Nanobody mutations against a lactococcin 972 family bacteriocin

The target, a lactococcin 972 family bacteriocin from Lachnospiraceae: MTKGINKRLKKSISLAVTSIMVTLSISTTAFASPVFYTSEEGIGIEVNNSVGDVQTRAVIEGDKVSVLGGTLWATWNNGVTFRANYDHSYKVHRCSATNDHETRMRSEWASPGVRAISPWLSQTLSNNKVWASTEE

The starting nanobody, numbered sequentially along the chain: QVQLQESGGGLVQAGGSLRLSCAASGSLSGFERLGWYRQAPGKQRELVAVIDGEYIDYADSVKGRFTISRDNAKNTVYLQMDSLRPEDTAVYYCNAFKEETNMDFYWGQGTQVTVSS

This is the structural model for those sequences.
Amino acid sequence: MTKGINKRLKKSISLAVTSIMVTLSISTTAFASPVFYTSEEGIGIEVNNSVGDVQTRAVIEGDKVSVLGGTLWATWNNGVTFRANYDHSYKVHRCSATNDHETRMRSEWASPGVRAISPWLSQTLSNNKVWASTEE
Amino acid sequence: QVQLQESGGGLVQAGGSLRLSCAASGSLSGFERLGWYRQAPGKQRELVAVIDGEYIDYADSVKGRFTISRDNAKNTVYLQMDSLRPEDTAVYYCNAFKEETNMDFYWGQGTQVTVSS
């Protein structure tokens, strides 16, 4: 019963996510600027599962990035699933995770100062992304 | 409570073929996601091939050369590796995952594949 419900919910959330690459150039000699994407999910970054050893029971926090005045990053579990985290101190905000199968896991809207956390999403071979959005 | 065991690794010349098998101690029919990962010396583990529900996907580096498959009657996942290259040298790991709990991650112990030039 629960297994069938989870499958149906996953399929019903499957939406086409169109990404447009937006590159912000910053004059730094030490670091490449992150590539930012835009979509109906907000402003996002691509993430990969090259962090940590998947044979440990490690939950690994990815690099944190400033987005829309808040802080966006991914958490990886066992190197198989990931989720989005987004902190914002003064705006209502949310985050989501998407993959190449057009699956989307979106957090609830969070009040300022409350961390938004998406449900877990299985990685795909490419186009694993986390997204941030704020209310204006 | 599923245990996974890989076999079929070994030493092979470039251009050769190997078939990896991943035998499960119980039924794989309840697992939506079955995959092969690999880890080369000094590199991080990477996803190579995956069956995820109706999707079958491959890393760009192995597309056209590797084929993942499953046999539910034998509770086994396979990775057919053709046209092998030295850069395919790695320990290959089988993975099974039950999405509904996000806590049922099952890994094999790994099998070494070495491709000589």
């Amino acid at each position: 019963m629960t297994k069938g419900i989870n499958k149906r919910l996953k399929k019903s959330i499957s939406l086409a996510v169109t990404s447009i690459m937006v590159t912000l150039s910053i004059s730094t000699t030490a670091f490449a600027s992150p590539v930012f994407y835009t979509s109906e999910e907000g402003i996002g970054i691509e993430v990969n599962n090259s962090v940590g050893d998947v044979q440990t029971r490690a939950v690994i926090e990815g690099d944190k990035v400033s987005v829309l005045g808040g802080t966006l990053w991914a958490t990886w579990n066992n190197g198989v699933t990931f989720r989005a985290n987004y902190d914002h101190s003064y705006k209502v905000h949310r985050c989501s995770a998407t993959n190449d199968h057009e699956t989307r896991m979106r957090s609830e809207w969070a009040s300022p100062g409350v961390r938004a956390i998406s449900p877990w999403l299985s990685q795909t071979l490419s186009n694993n992304k986390v997204w941030a959005s704020t209310e204006e | 409570q599923v245990q996974l065991q890989e076999s079929g690794g070994g030493l092979v010349q470039a251009g050769g073929s190997l078939r990896l098998s991943c035998a499960a101690s119980g039924s794989l029919s309840g697992f939506e996601r079955l995959g092969w990962y690999r880890q080369a010396p000094g590199k991080q583990r990477e996803l190579v091939a995956v069956i995820d529900g109706e999707y079958i996907d491959y890393a760009d580096s192995v597309k056209g050369r590797f084929t993942i498959s499953r046999d539910n009657a034998k509770n086994t996942v396979y990775l057919q590796m053709d046209s092998l290259r030295p850069e395919d040298t790695a320990v290959y790991y089988c993975n099974a995952f039950k999405e509904e709990t996000n806590m049922d991650f099952y890994w094999g112990q790994g099998t070494q594949v070495t491709v000589s030039s």

All structures and effects described here are computed predictions, judged at the interface, and none has been measured.

1. What happens if the binder takes D to G at position 57 and N to T at position 95? D57, in CDR2, hydrogen-bonds to the target's H101 and rests against its L125, while N95, in CDR3, only grazes its V80. The mutant is far inferior by the score, and the starting design remains the current lead. No reliable pose emerges. Glycine cannot replace the side-chain bond to H101, a plausible cause, though T95 may contribute.

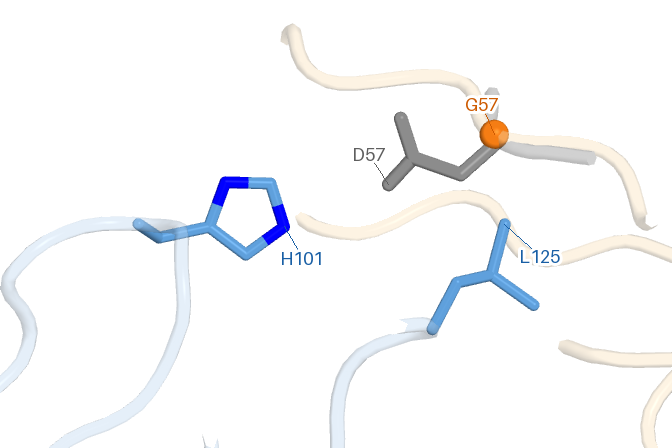
D to G at binder position 57 near the target's H101 and L125, with the old side chain gray, the new one orange and target residues blue. Here and below, any dashes link polar atoms that lie close in one sampled model; the description keeps to bonds found in a majority of the models.

2. How about D to L at position 57, with N to F at position 102? Besides D57's contacts, this involves CDR3's N102, which hydrogen-bonds to the target's T81 and lies against its W120. The pair is predicted to destabilize the complex severely and is dropped. The binder has no dependable placement, perhaps because neither hydrophobic side chain can make its predecessor's hydrogen bond.

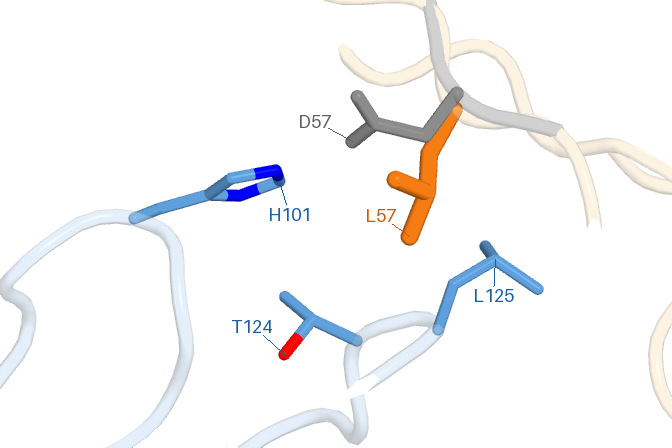
D to L at binder position 57, overlaid on the earlier pose, with the target's H101, T124 and L125.

3. What follows from E to D at position 100 and N to L at position 102? In CDR3, E100 has no consistent partner, while N102 meets the target's T81 and W120. This mutant is expected to be a weaker binder and is set aside. The pose shifts, D100 brushes the target's R8, and L102 finds no lasting contact. Losing the bond to T81 may have loosened the loop.

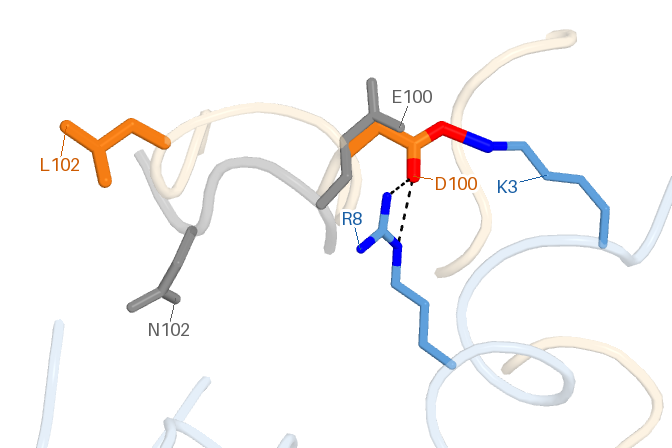
N to L at binder position 102 and E to D at 100, with the old binder overlaid on the new pose, and the target's K3 and R8.

4. What do E to K at position 99 and F to Q at position 105 do to CDR3? E99 skims the target's K10, and F105 lies across its N77, N78, V80 and T81. The mutant is superior by the score and becomes the current lead. K99 forms a salt bridge with the target's E102, while Q105 hydrogen-bonds to its N77 and still touches its V80. In the framework, R45 gains a hydrogen bond to the target's N78 as W107 loses one. Charge pairing and an amide suited to an asparagine-rich patch could both help.

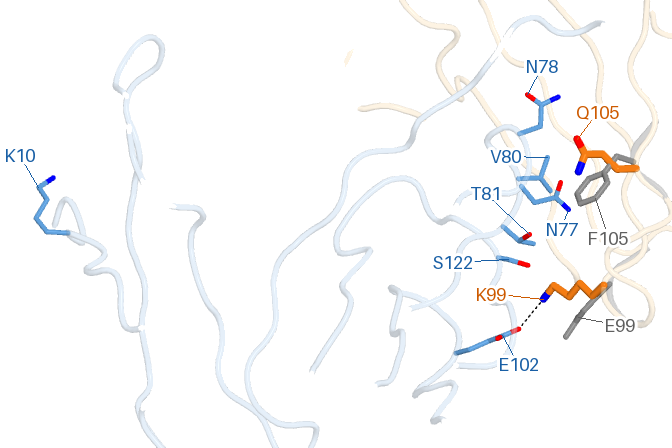
F to Q at binder position 105 and E to K at 99, with the target's K10, N77, N78, V80, T81, E102 and S122.

5. Next, what of E to Y at position 32 and F to L at position 97? E32, in CDR1, has no regular contact in the current lead, and F97, in CDR3, sits against the target's V80 and T81. The pair is predicted to stabilize the complex and is carried forward. Y32 only brushes the target's S122, and L97 keeps V80. The binder's R33 now meets S122, and its Y37 touches V80 and hydrogen-bonds to the target's Q123. The smaller leucine may let these neighbors settle, though neither mutation is tested alone.

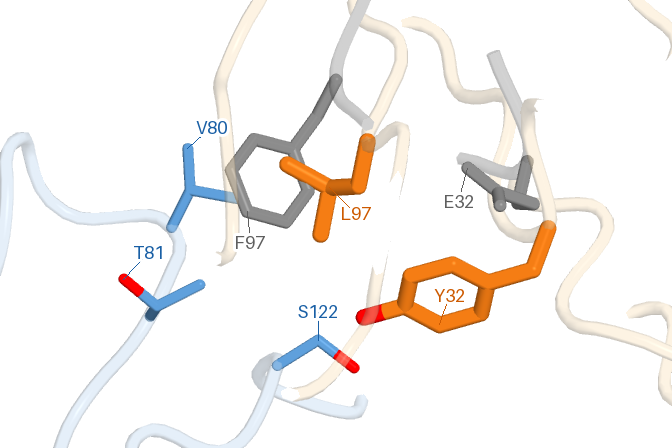
F to L at binder position 97 and E to Y at 32, with the target's V80, T81 and S122.

6. How does CDR3 respond to T to G at position 101 and M to S at position 103? T101 grazes the target's W120, and M103 rests on its T81 and W120. This mutant is expected to be a stronger binder and takes over as the current lead. G101 makes a backbone-to-backbone hydrogen bond with W120. S103 stays against W120 and bonds to the target's N77 through both backbone and side chain, while the binder's Q105 gains a bond to the target's N78. Smaller residues probably let the loop approach closely enough for these bonds.

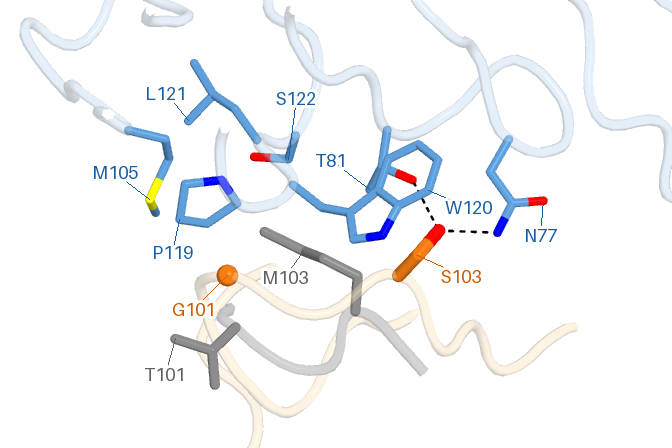
M to S at binder position 103 and T to G at 101, with the target's N77, T81, M105, P119, W120, L121 and S122.

7. What comes of Y to N at position 55 and G to S at position 101? Y55, in CDR2, lies against the target's H101 and hydrogen-bonds to its backbone, while the binder's G101 bonds to the target's W120. The mutant is inferior by the score, so the current lead stands. N55 touches H101 without the bond, S101 scarcely reaches W120, and the binder's S103 loses its side-chain bond to the target's N77. Either lost anchor, in CDR2 or CDR3, could explain it.

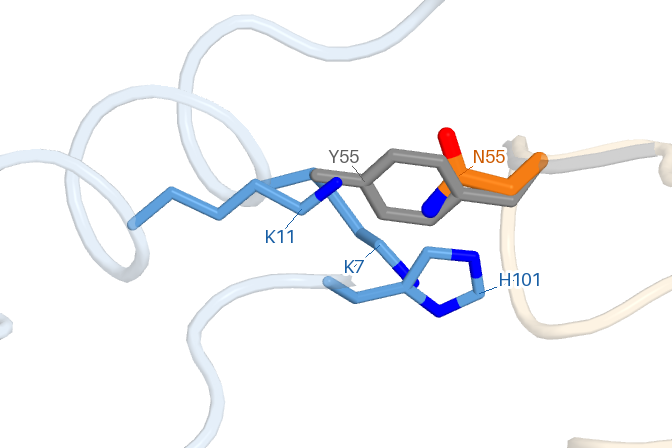
Y to N at binder position 55, with the old binder overlaid on the new pose, and the target's K7, K11 and H101.

8. Suppose we pair D to L at position 57 with S to R at position 103? D57 bonds to the target's H101, and S103 nestles against its N77 and W120. The prediction is a greatly destabilized complex, and neither mutation is kept. No trustworthy pose is found. Leucine cannot bond to the histidine, and arginine may be too bulky for serine's place.

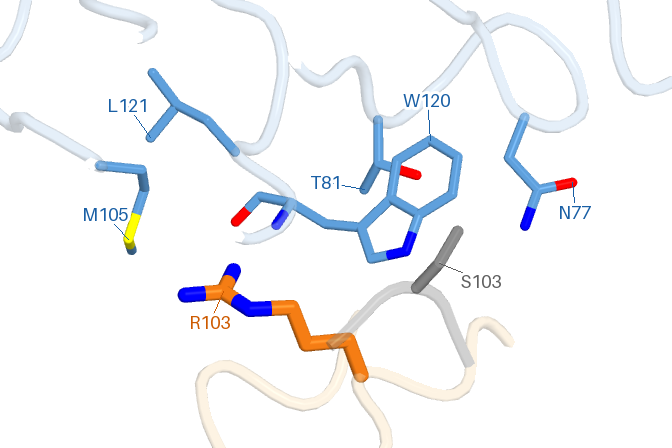
S to R at binder position 103, overlaid on the earlier pose, with the target's N77, T81, M105, W120 and L121.

9. And E to D at position 100 with G to T at position 101? E100 now lightly touches the target's T103 and M105, and G101 bonds to its W120. A weaker binder is expected, leaving the current lead unchanged. Neither new residue holds a contact, and the binder's S103 loses its bonds to the target's N77. Restoring the branched threonine probably disturbs a loop shape that glycine allows.

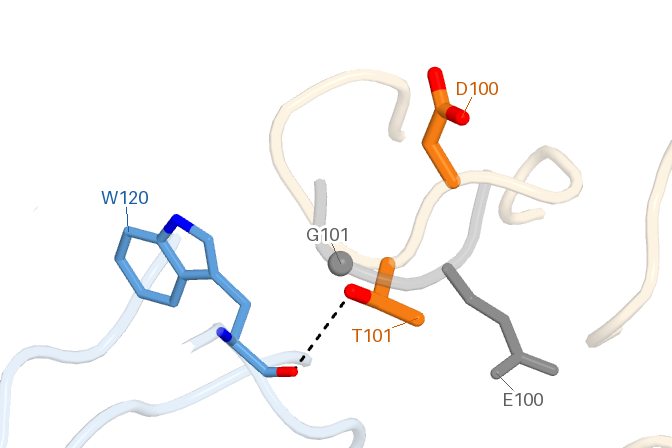
G to T at binder position 101 and E to D at 100, with the old binder overlaid on the new pose, and the target's W120.

10. Where do S to A at position 103 and Q to R at position 105 take us? S103 and Q105 both hydrogen-bond to the target's N77, and Q105 also reaches its N78 and V80. By the score this mutant is greatly inferior, and it is discarded. Its placement is too uncertain to read contacts from. Alanine lacks the hydroxyl and arginine is longer and charged, so the network around N77 may unravel.

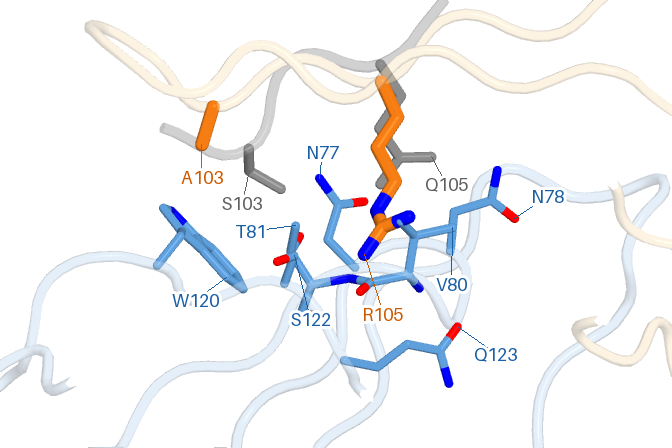
Q to R at binder position 105 and S to A at 103, overlaid on the earlier pose, with the target's N77, N78, V80, T81, W120, S122 and Q123.

11. What if S to A at position 103 comes instead with N to R at position 102? S103 bonds to the target's N77, while N102 now only skims its T81 and W120. The pair is predicted to destabilize the complex and is not retained. R102 skims the same residues, but A103 has no stable contact, and the binder's Q105 loses its bond to the target's N78. This suggests that smallness is not enough at 103 and the hydroxyl matters.

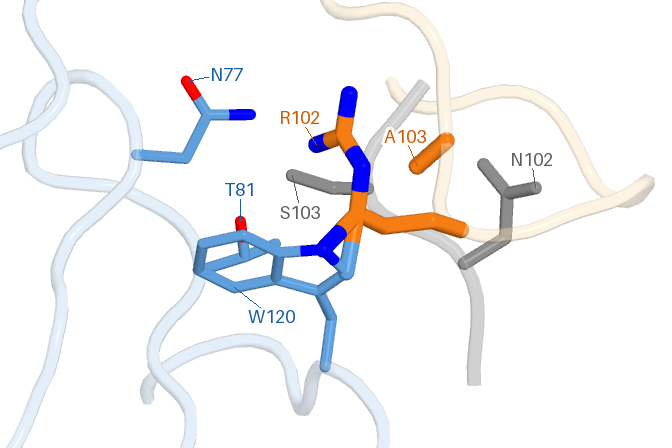
S to A at binder position 103 and N to R at 102, with the target's N77, T81 and W120.

12. What is the effect of Y to H at position 55 and L to P at position 97? Y55 holds the target's H101, and L97 rests on its V80. The mutant is expected to be a much weaker binder, and the current lead stays. H55 touches H101 without the backbone bond, and P97 leaves V80 to graze the target's S122. The binder's S103 and Q105 each lose a bond to the target's N77, so proline may be distorting CDR3.

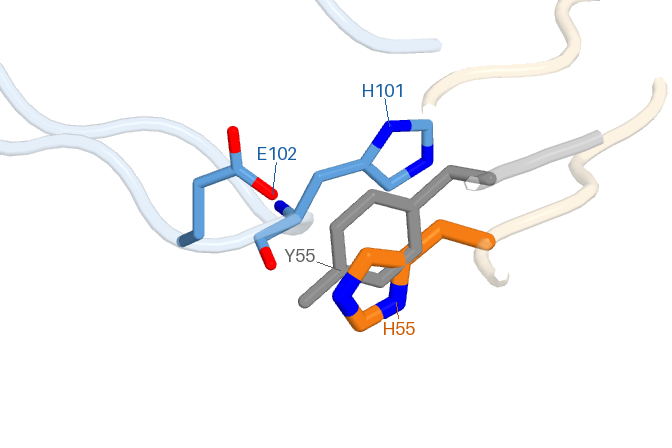
Y to H at binder position 55, with the target's H101 and E102.

13. How do D to L at position 52 and G to Y at position 101 fare? D52, in CDR2, hydrogen-bonds to the target's H101, and the binder's G101 to the target's W120. The mutant is far inferior by the score and is left behind. L52 lies against the target's H101 and S122, and Y101 against its M105, but both hydrogen bonds vanish, as does the one from the binder's Y55 to H101. Added packing apparently cannot repay those losses.

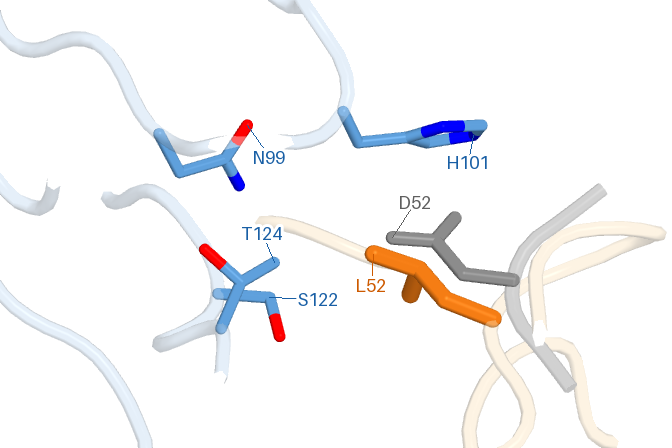
D to L at binder position 52, with the target's N99, H101, S122 and T124.

14. What about Y to F at position 32 alongside G to S at position 101? Y32 brushes the target's S122, and G101 bonds to its W120. These mutations are predicted to destabilize the complex and are not adopted. F32 brushes S122 as before, but S101 loses the backbone bond, and the binder's Y55 and D57 lose their bonds to the target's H101. Serine is the likelier cause, since every replacement tried for G101 forfeits the bond to W120.

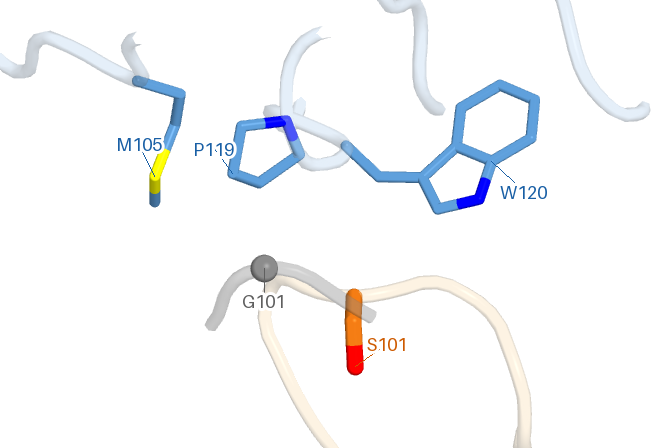
G to S at binder position 101, with the target's M105, P119 and W120.

15. What results from Y to E at position 55 and S to K at position 103? Y55 bonds to the backbone of the target's H101, and S103 to its N77. A much weaker binder is expected, so the current lead holds. E55 merely touches H101. K103 keeps the backbone bond to N77 and contact with the target's W120 but loses the side-chain bond, and the binder's Q105 loses its bond to the target's N78. Both hydrogen-bond networks thin out, which may explain the drop.

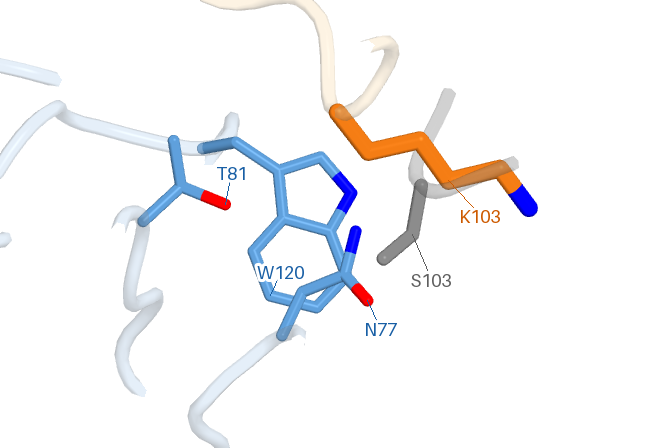
S to K at binder position 103, with the target's N77, T81 and W120.

The best design overall is mutant 6, which carries Y32, L97, K99, G101, S103 and Q105. It is far superior to the start by the score, and its interface is predicted with confidence.

Its sequence: QVQLQESGGGLVQAGGSLRLSCAASGSLSGFYRLGWYRQAPGKQRELVAVIDGEYIDYADSVKGRFTISRDNAKNTVYLQMDSLRPEDTAVYYCNALKKEGNSDQYWGQGTQVTVSS

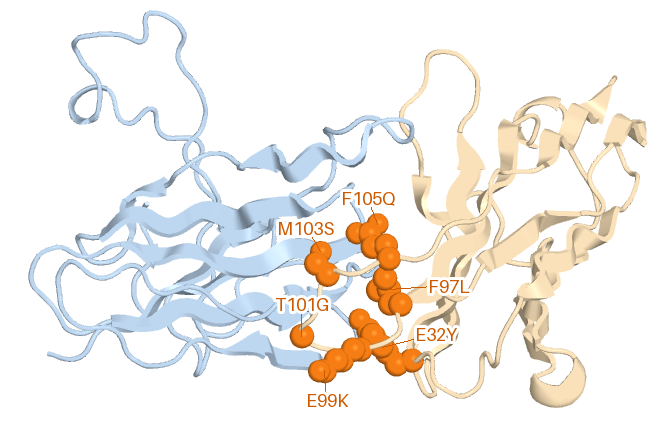
The final complex, with the target pale blue, the binder pale orange and side chains that differ from the start as orange spheres.

What, then, does this target want? Mutations always came in pairs, so single-position preferences are inferences. In CDR3, the predictions favor glycine at 101 for backbone pairing with the target's W120, a small hydroxyl at 103 for its N77, and a neutral amide at 105 for its N77 and N78. In CDR2, they favor keeping D52, Y55 and D57 hydrogen-bonded around the target's H101.

They also favor hydrophobic cover for the target's V80, from the binder's L97, Y37 and W107. The binder's R33, Y37 and L47 hold the target's stretch from S122 to L125, and its R45 and Y93 meet the target's V54. Y32 and K99 have less support, since neither is a main contact in the final model. The predictions disfavor any side chain at binder position 101, long basic residues at 103 or 105, proline at 97, and trading CDR2's hydrogen bonds for hydrophobic bulk.